The target was Arginase-1: MCPLSFRVTAGDKQLDTVPVQQKESGDSMSSKPKSIGIIGAPFSKGQPRGGVEKGPAALRSAGLVEKLKETEYDVKDYGDLAFADVPNDCSFQIVKNPRSVGKADEQLAGVVAEVQKSGRVSVVLGGDHSYIIKTLGIKYFSMTEVDKLGIGKVMEETFSYLLGRKKRPIHLSFDVDGLDPAFTPATGTPVLGGLSYREGLYITEEIYKTGLLSGLDIMEVNPALGKTPEEVARTVNTAVALTLSCFGTAREGNHKPGVDYLNPPK

The starting binder was a nanobody: EVQLVESGGGLVQAGGSLRLFCAASGFTSIYDPMAWLRQAPGKRREWVALILSDELTLYADSVKDRFTISRDNAKNTVSLQMNSLKPEDTAIYFCARIDLPGRSLWGQGTQVTVSS

Computed backbone of the complex, before any changes:
Amino acid sequence: MCPLSFRVTAGDKQLDTVPVQQKESGDSMSSKPKSIGIIGAPFSKGQPRGGVEKGPAALRSAGLVEKLKETEYDVKDYGDLAFADVPNDCSFQIVKNPRSVGKADEQLAGVVAEVQKSGRVSVVLGGDHSYIIKTLGIKYFSMTEVDKLGIGKVMEETFSYLLGRKKRPIHLSFDVDGLDPAFTPATGTPVLGGLSYREGLYITEEIYKTGLLSGLDIMEVNPALGKTPEEVARTVNTAVALTLSCFGTAREGNHKPGVDYLNPPK
Amino acid sequence: EVQLVESGGGLVQAGGSLRLFCAASGFTSIYDPMAWLRQAPGKRREWVALILSDELTLYADSVKDRFTISRDNAKNTVSLQMNSLKPEDTAIYFCARIDLPGRSLWGQGTQVTVSS
């Protein structure tokens, strides 16, 4: 019973609680619809020298922010989170105490909330997944269900469960550990027989097609655990590709997102 | 054309220093993982250093603390400073833009020879 290598959640909120007089600027930016807020969370819970805290820097160095700006989205980079000093937990910025980790989680949740309230999709560039924001409505599938149903049906059932007929904000938390190490070898807990590269892109493309993505976490990129430069680059580039796919970037080749090549329109 | 051209190789005595340069053309290298690798006669090619950013560099254990990889974004170049050279460092040194297997871009290499 292994949990899935990704988690999709949806808020259980009804819009009837939205203040009536308050209008989102429907848009003074007419025709420019969507925006992204990037937050680096270079935190390593429980390991002072794990290297996963360098994940955000690796993703930035691969040009993730600049590549997102090449899309139609308005991108604001909020920088990397600096955690508050927690007395008696650590004097050297190396933290293994649960109170210090809980403080970092609170800081991240606050910044994510601010980004989302400003009308932006939050993109958290993670270190350790232990700081993931808890949400309700999590749906789980094992790799056995992926084998049996195929990723297409898995995603259909995920959306049916989380959304039903409602349009609610979706949060995707993507842990690159969940992909087969052939694609993301520079991670802390690789799992042979994990998701394929194509399955990862299918998930992110389907999330994009909903138009409901409100937050994304990309987690567990660890440059220090690559055995070769190629392993490091492969892991980082895969994480970048998944992120860009969440925002509509097409796969390499002649595949366009959302096009049904088996049943093309006339 | 997209290419990488190494320079700066040569003959040096043990304990000496050399600086290698890699000029990139036909693409902007600032977002690409760039590496130095080397191949001694009769040996497999081995990686030496990788740069993702000025603050994110990785080194093979055999060269750690002796070699420094750096990038000059204005000149679109990557360099390798090699200090405290040993005869075991004798090899052809290659600059590479690291990509998927079979898609990495390689320079022609520059010979470094360290004599006793």

The site was largely helical and joined two stretches of the target, Lys54 to Glu66 and Pro223 to Asn237. Alanines, prolines and valines made up much of its surface, with polar groups such as Ser61 among them. Residues are numbered sequentially along each chain, not by an antibody scheme. All structures and binding outcomes were computed, and none was measured.

Trial 1 made L56Y in CDR2 and I98V in CDR3. The binder's Leu56 had rested on target Lys54, Ala57 and Ala58, and its Ile98 on Pro229, Glu230 and Ala233. The variant was expected to be a weaker binder than the start. The tyrosine exchanged Lys54 for Pro223, the valine kept only Glu230, and binder Leu52 lost a backbone hydrogen bond to target Ser61. Shortening residue 98 may have cost useful nonpolar contact, though neither mutation was tried alone.

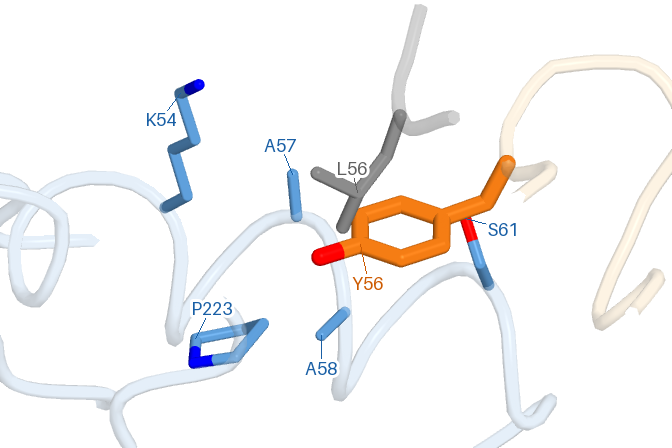
L56Y is shown near target Lys54, Ala57, Ala58 and Pro223, with the old side chain gray, the new one orange and target residues blue. Dashes in these pictures mark polar contacts in a single prediction; a bond that most other predictions lack is treated as absent in the text.

Trial 2 combined I30E, E55D and R103D. Binder Ile30 had only grazed target Ser61, Glu55 had no lasting contact, and Arg103 formed a salt bridge with target Glu252. A far weaker binder was expected, and the variant could not be placed reliably on the target. Putting an acid opposite Glu252 could have caused repulsion, but the other mutations may have contributed.

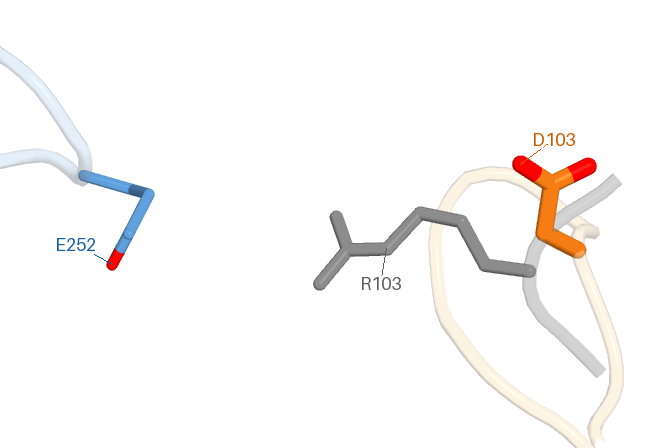
R103D is shown with target Glu252.

Trial 3 returned to the start with S53H, L56W and R103Y. These replaced the serine hydrogen-bonded to target Ser61, the leucine on the helix around Ala57, and the arginine paired with Glu252. Predicted binding was far weaker, with no dependable model of the complex. The larger rings may have crowded a closely fitting surface.

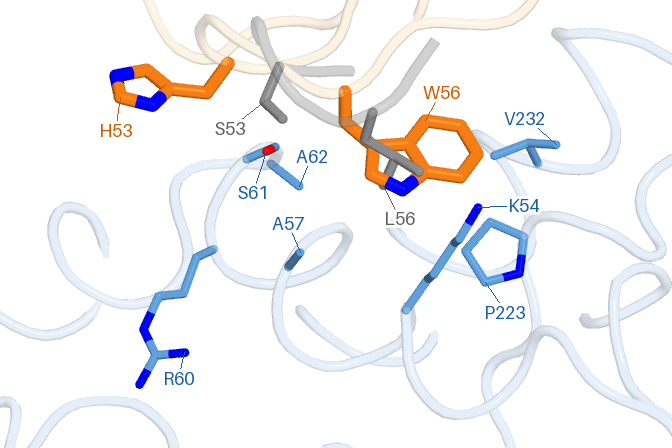
L56W and S53H are shown among target Lys54, Ala57, Arg60, Ser61 and Pro223.

Trial 4 paired S53Q with I98V, changing the binder's partner for target Ser61 and the isoleucine over Pro229, Glu230 and Ala233. This design was expected to be a much weaker binder than the start. No clear binding arrangement emerged. Glutamine may have been too long for the serine's place, although I98V had also appeared in an earlier setback.

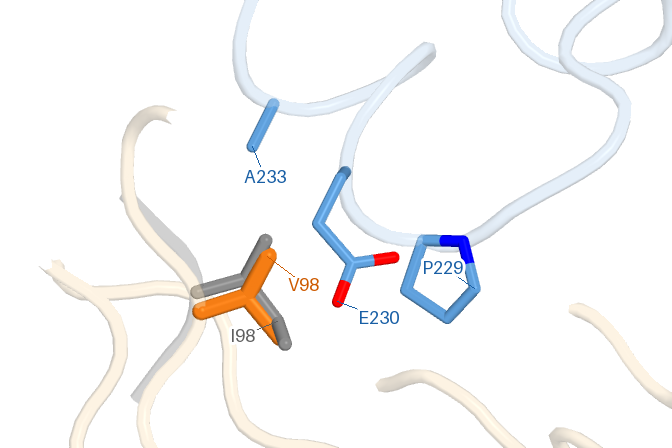
I98V is shown beside target Pro229, Glu230 and Ala233.

Trial 5 introduced P33F in CDR1 and S104G in CDR3. Binder Pro33 had touched target Ala233, while Ser104 had no steady partner. The result was expected to be a stronger binder and became the current lead. Phe33 kept Ala233 and reached target Val236, while the CDR2 contacts rearranged. Fuller coverage of this nonpolar patch was a plausible cause, though the glycine's share was unknown.

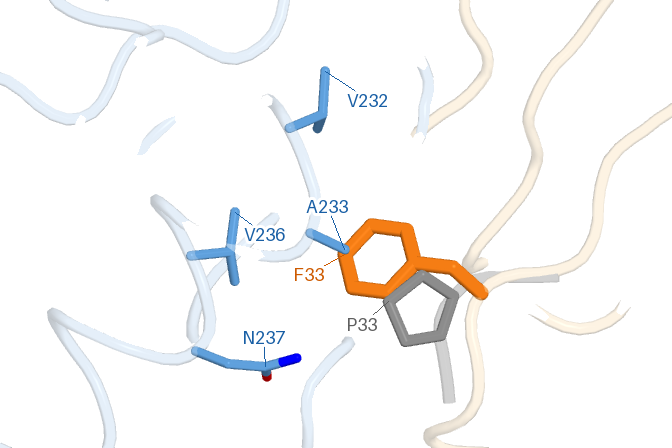
P33F is shown against target Val232, Ala233, Val236 and Asn237.

Trial 6 added Y31E, L50I and L58K to the current lead. Binder Tyr31 had lain against target Ala62, Gly63 and Glu66, its Leu50 against Pro229 and Val232, and its Leu58 against Pro223 and Val232. Binding was expected to be far weaker, and the complex could not be modelled with confidence. Charged groups are costly to bury, so glutamate and lysine probably suited these mostly nonpolar contacts poorly.

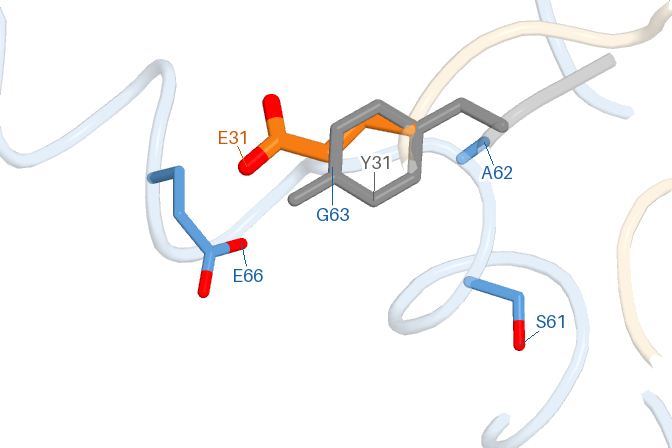
Y31E is shown near target Ser61, Ala62, Gly63 and Glu66.

Trial 7 made the single mutation F33Y, adding a hydroxyl to the ring that lay on target Ala233 and Val236. The variant was expected to be a stronger binder and took over as the current lead. Tyr33 kept Ala233 and traded Val236 for Asn237, with which it formed a hydrogen bond. That bond was a likely source of the gain, although binder Leu100 also picked up target Glu230.

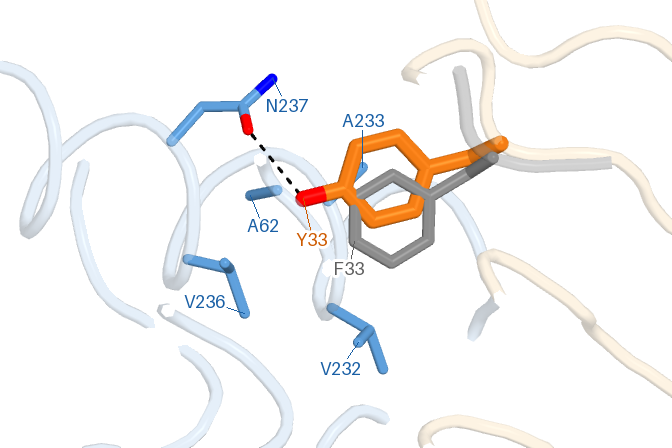
F33Y is shown beside target Ala233, Val236 and Asn237.

Trial 8 tried L52M and E55D in CDR2. Binder Leu52 had sat on target Ser61 and Ala62, and its Glu55 had just brushed Ala57 and Ser61. The pair was expected to give a weaker binder than the current lead. The nanobody shifted, Met52 met target Pro223 instead, Asp55 made no steady contact, and Tyr33 lost its hydrogen bond to target Asn237. The flexible methionine may have held the loop less firmly in position.

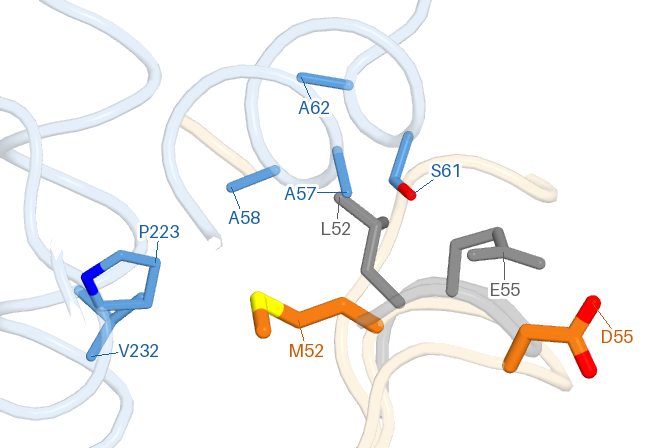
L52M and E55D are shown with target Ala57, Ser61, Ala62 and Pro223.

Trial 9 changed CDR1 through Y31M, Y33V and A35L. The old residues had contacted, respectively, target Ala62 and Gly63, Ala233 and Asn237, and Pro229. The prediction was for a far weaker binder, with no trustworthy placement. Removing both rings probably sacrificed broad contact, and leucine may have been too large for the alanine's space.

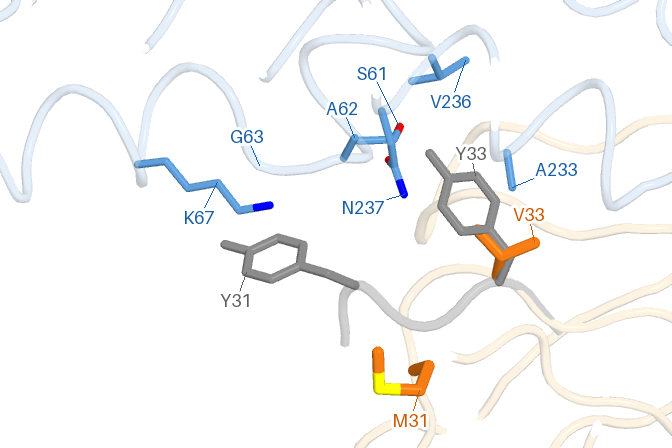
Y31M and Y33V are shown near target Ala62, Gly63, Ala233 and Asn237, with the variant laid onto the earlier design's pose.

Trial 10 replaced three CDR2 leucines through L50H, L52I and L58I. Together they had covered target Ser61, Ala62, Pro223, Pro229 and Val232. This variant was expected to bind far more weakly, and its position on the target was uncertain. Histidine is more polar than leucine and isoleucine branches closer to the backbone, so either change could have spoiled the fit.

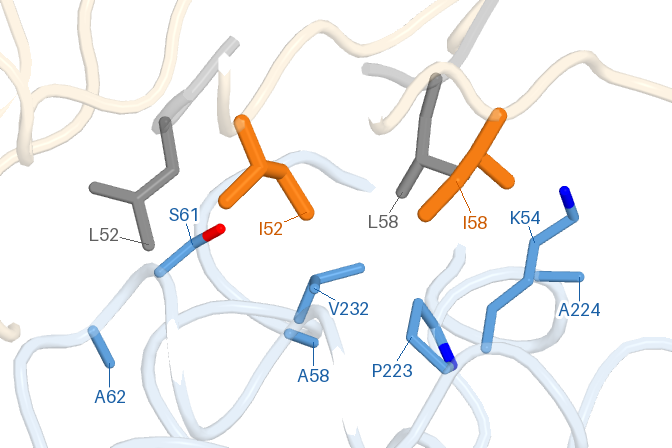
L58I and L52I are shown among target Ser61, Ala62, Pro223 and Val232.

Trial 11 made D54E, D99T and R103N. None of these binder residues had a steady target contact in the current lead, where Arg103 no longer held its salt bridge. A stronger binder was expected, and all three mutations were carried forward. The new side chains made no steady contacts either, so the interface did not explain the gain.

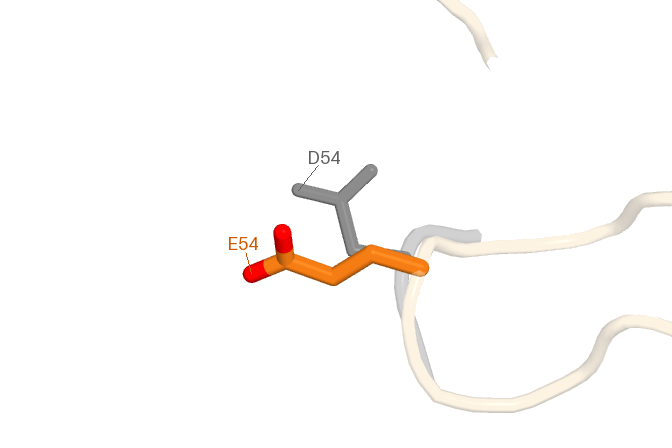
D54E is shown with no target residue close enough to draw.

Trial 12 combined Y31Q, I98M and L100W. Binder Tyr31 had touched target Ala62 and Gly63, its Ile98 Pro229 and Glu230, and its Leu100 Ala233 and Arg234. Expected binding fell far below that of the current lead, and no reliable complex emerged. Loss of the ring at 31 or crowding by the CDR3 replacements could have been responsible.

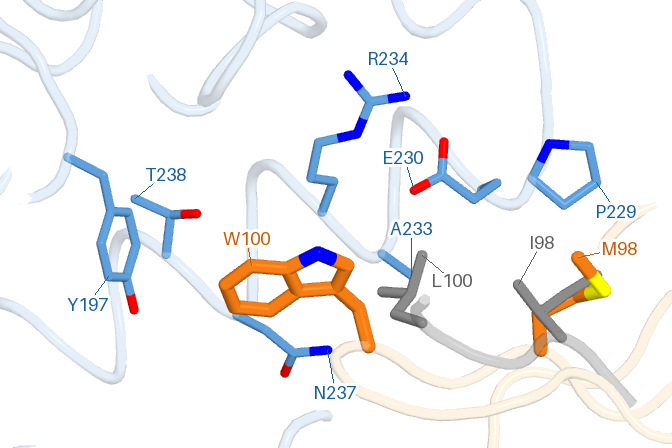
L100W and I98M are shown near target Pro229, Glu230, Ala233 and Arg234.

Trial 13 paired L50I with I98F. Both old residues had touched target Pro229, with the leucine also on Val232 and the isoleucine on Glu230. The design was expected to be a far weaker binder. Phe98 kept the same partners, but Ile50 lost target Val232, and binder Tyr33 lost its hold on Asn237. Altered shapes around Pro229 may have disturbed the fit farther along the helix.

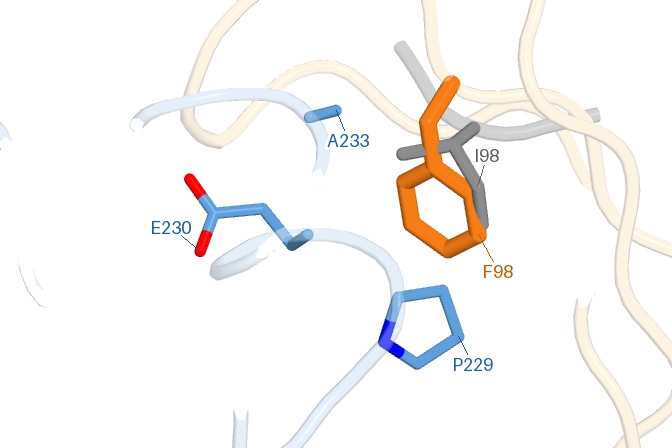
I98F is shown against target Pro229, Glu230 and Ala233.

Trial 14 made Y31F, Y33F and T57A. Binder Tyr31 had rested on target Ala62 and Gly63, its Tyr33 had touched Ala233 and hydrogen-bonded to Asn237, and its Thr57 had no steady contact. The variant was expected to be a stronger binder and became the current lead. Phe31 added target Glu66, Phe33 spanned target Ser61, Ala62, Ala233 and Val236, and the new alanine found no steady partner. Packing across both helices may have offset the lost hydrogen bond. Since tyrosine had beaten phenylalanine at 33 in trial 7, however, the gain could have come from the other mutations.

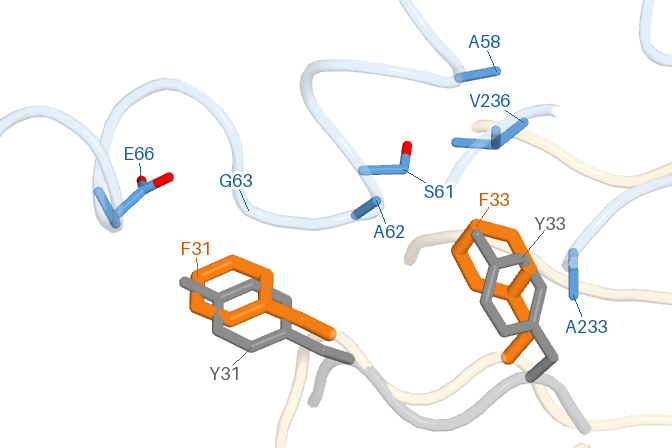
Y33F and Y31F are shown with target Ser61, Ala62, Gly63, Glu66, Ala233 and Val236.

Trial 15 tested S53N alone, at the binder serine hydrogen-bonded to target Ser61. It was expected to yield a far weaker binder. Asn53 kept a hydrogen bond to Ser61 and also pressed against it, so the contacts did not account for the loss. Together with the histidine and glutamine variants, this suggested that the position had room only for a small side chain.

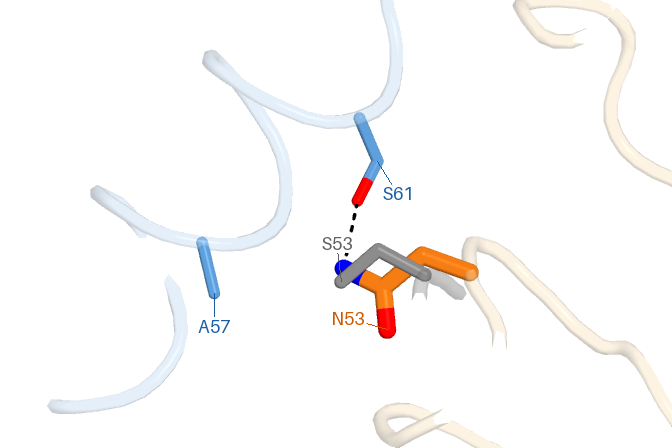
S53N is shown beside target Ala57 and Ser61.

The best design came from trial 14 and was expected to be a far stronger binder than the start. It carried Y31F, P33F, D54E, T57A, D99T, R103N and S104G, and its interface was predicted with confidence.

Its sequence was: EVQLVESGGGLVQAGGSLRLFCAASGFTSIFDFMAWLRQAPGKRREWVALILSEELALYADSVKDRFTISRDNAKNTVSLQMNSLKPEDTAIYFCARITLPGNGLWGQGTQVTVSS

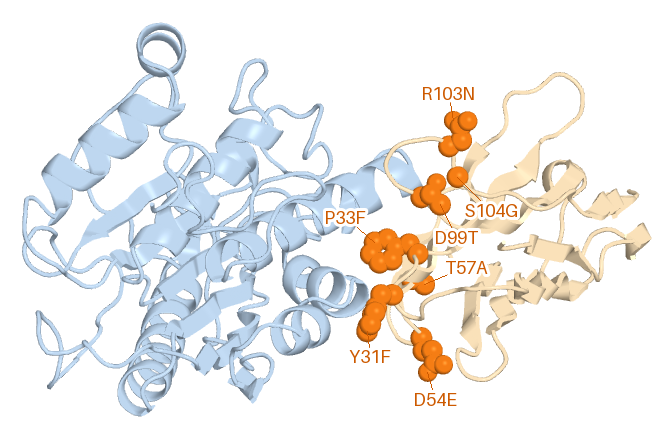
The final complex is shown with the target pale blue, the binder pale orange and the side chains that differ from the start as orange spheres.

The predictions favored a close, largely nonpolar fit, with aromatic rings at binder positions 31 and 33. Phe31 covered target Ala62, Gly63 and Glu66, while position 33 suited either phenylalanine reaching Val236 or tyrosine bonding to Asn237. Binder Ala35, Trp47, Leu50 and Ile98 surrounded target Pro229, and leucines at 52, 56, 58 and 100 extended the packing. Hydrogen bonds ran from the small binder Ser53 to target Ser61, and from framework Trp47, which was never varied, to the backbone of target Lys227.

The clearest predicted liability was a larger side chain at 53. Charges at 31 or 58, loss of the CDR1 rings, and replacement of the interface leucines or Ile98 also accompanied weaker predicted binding, though only in combined mutations, so those warnings were less certain.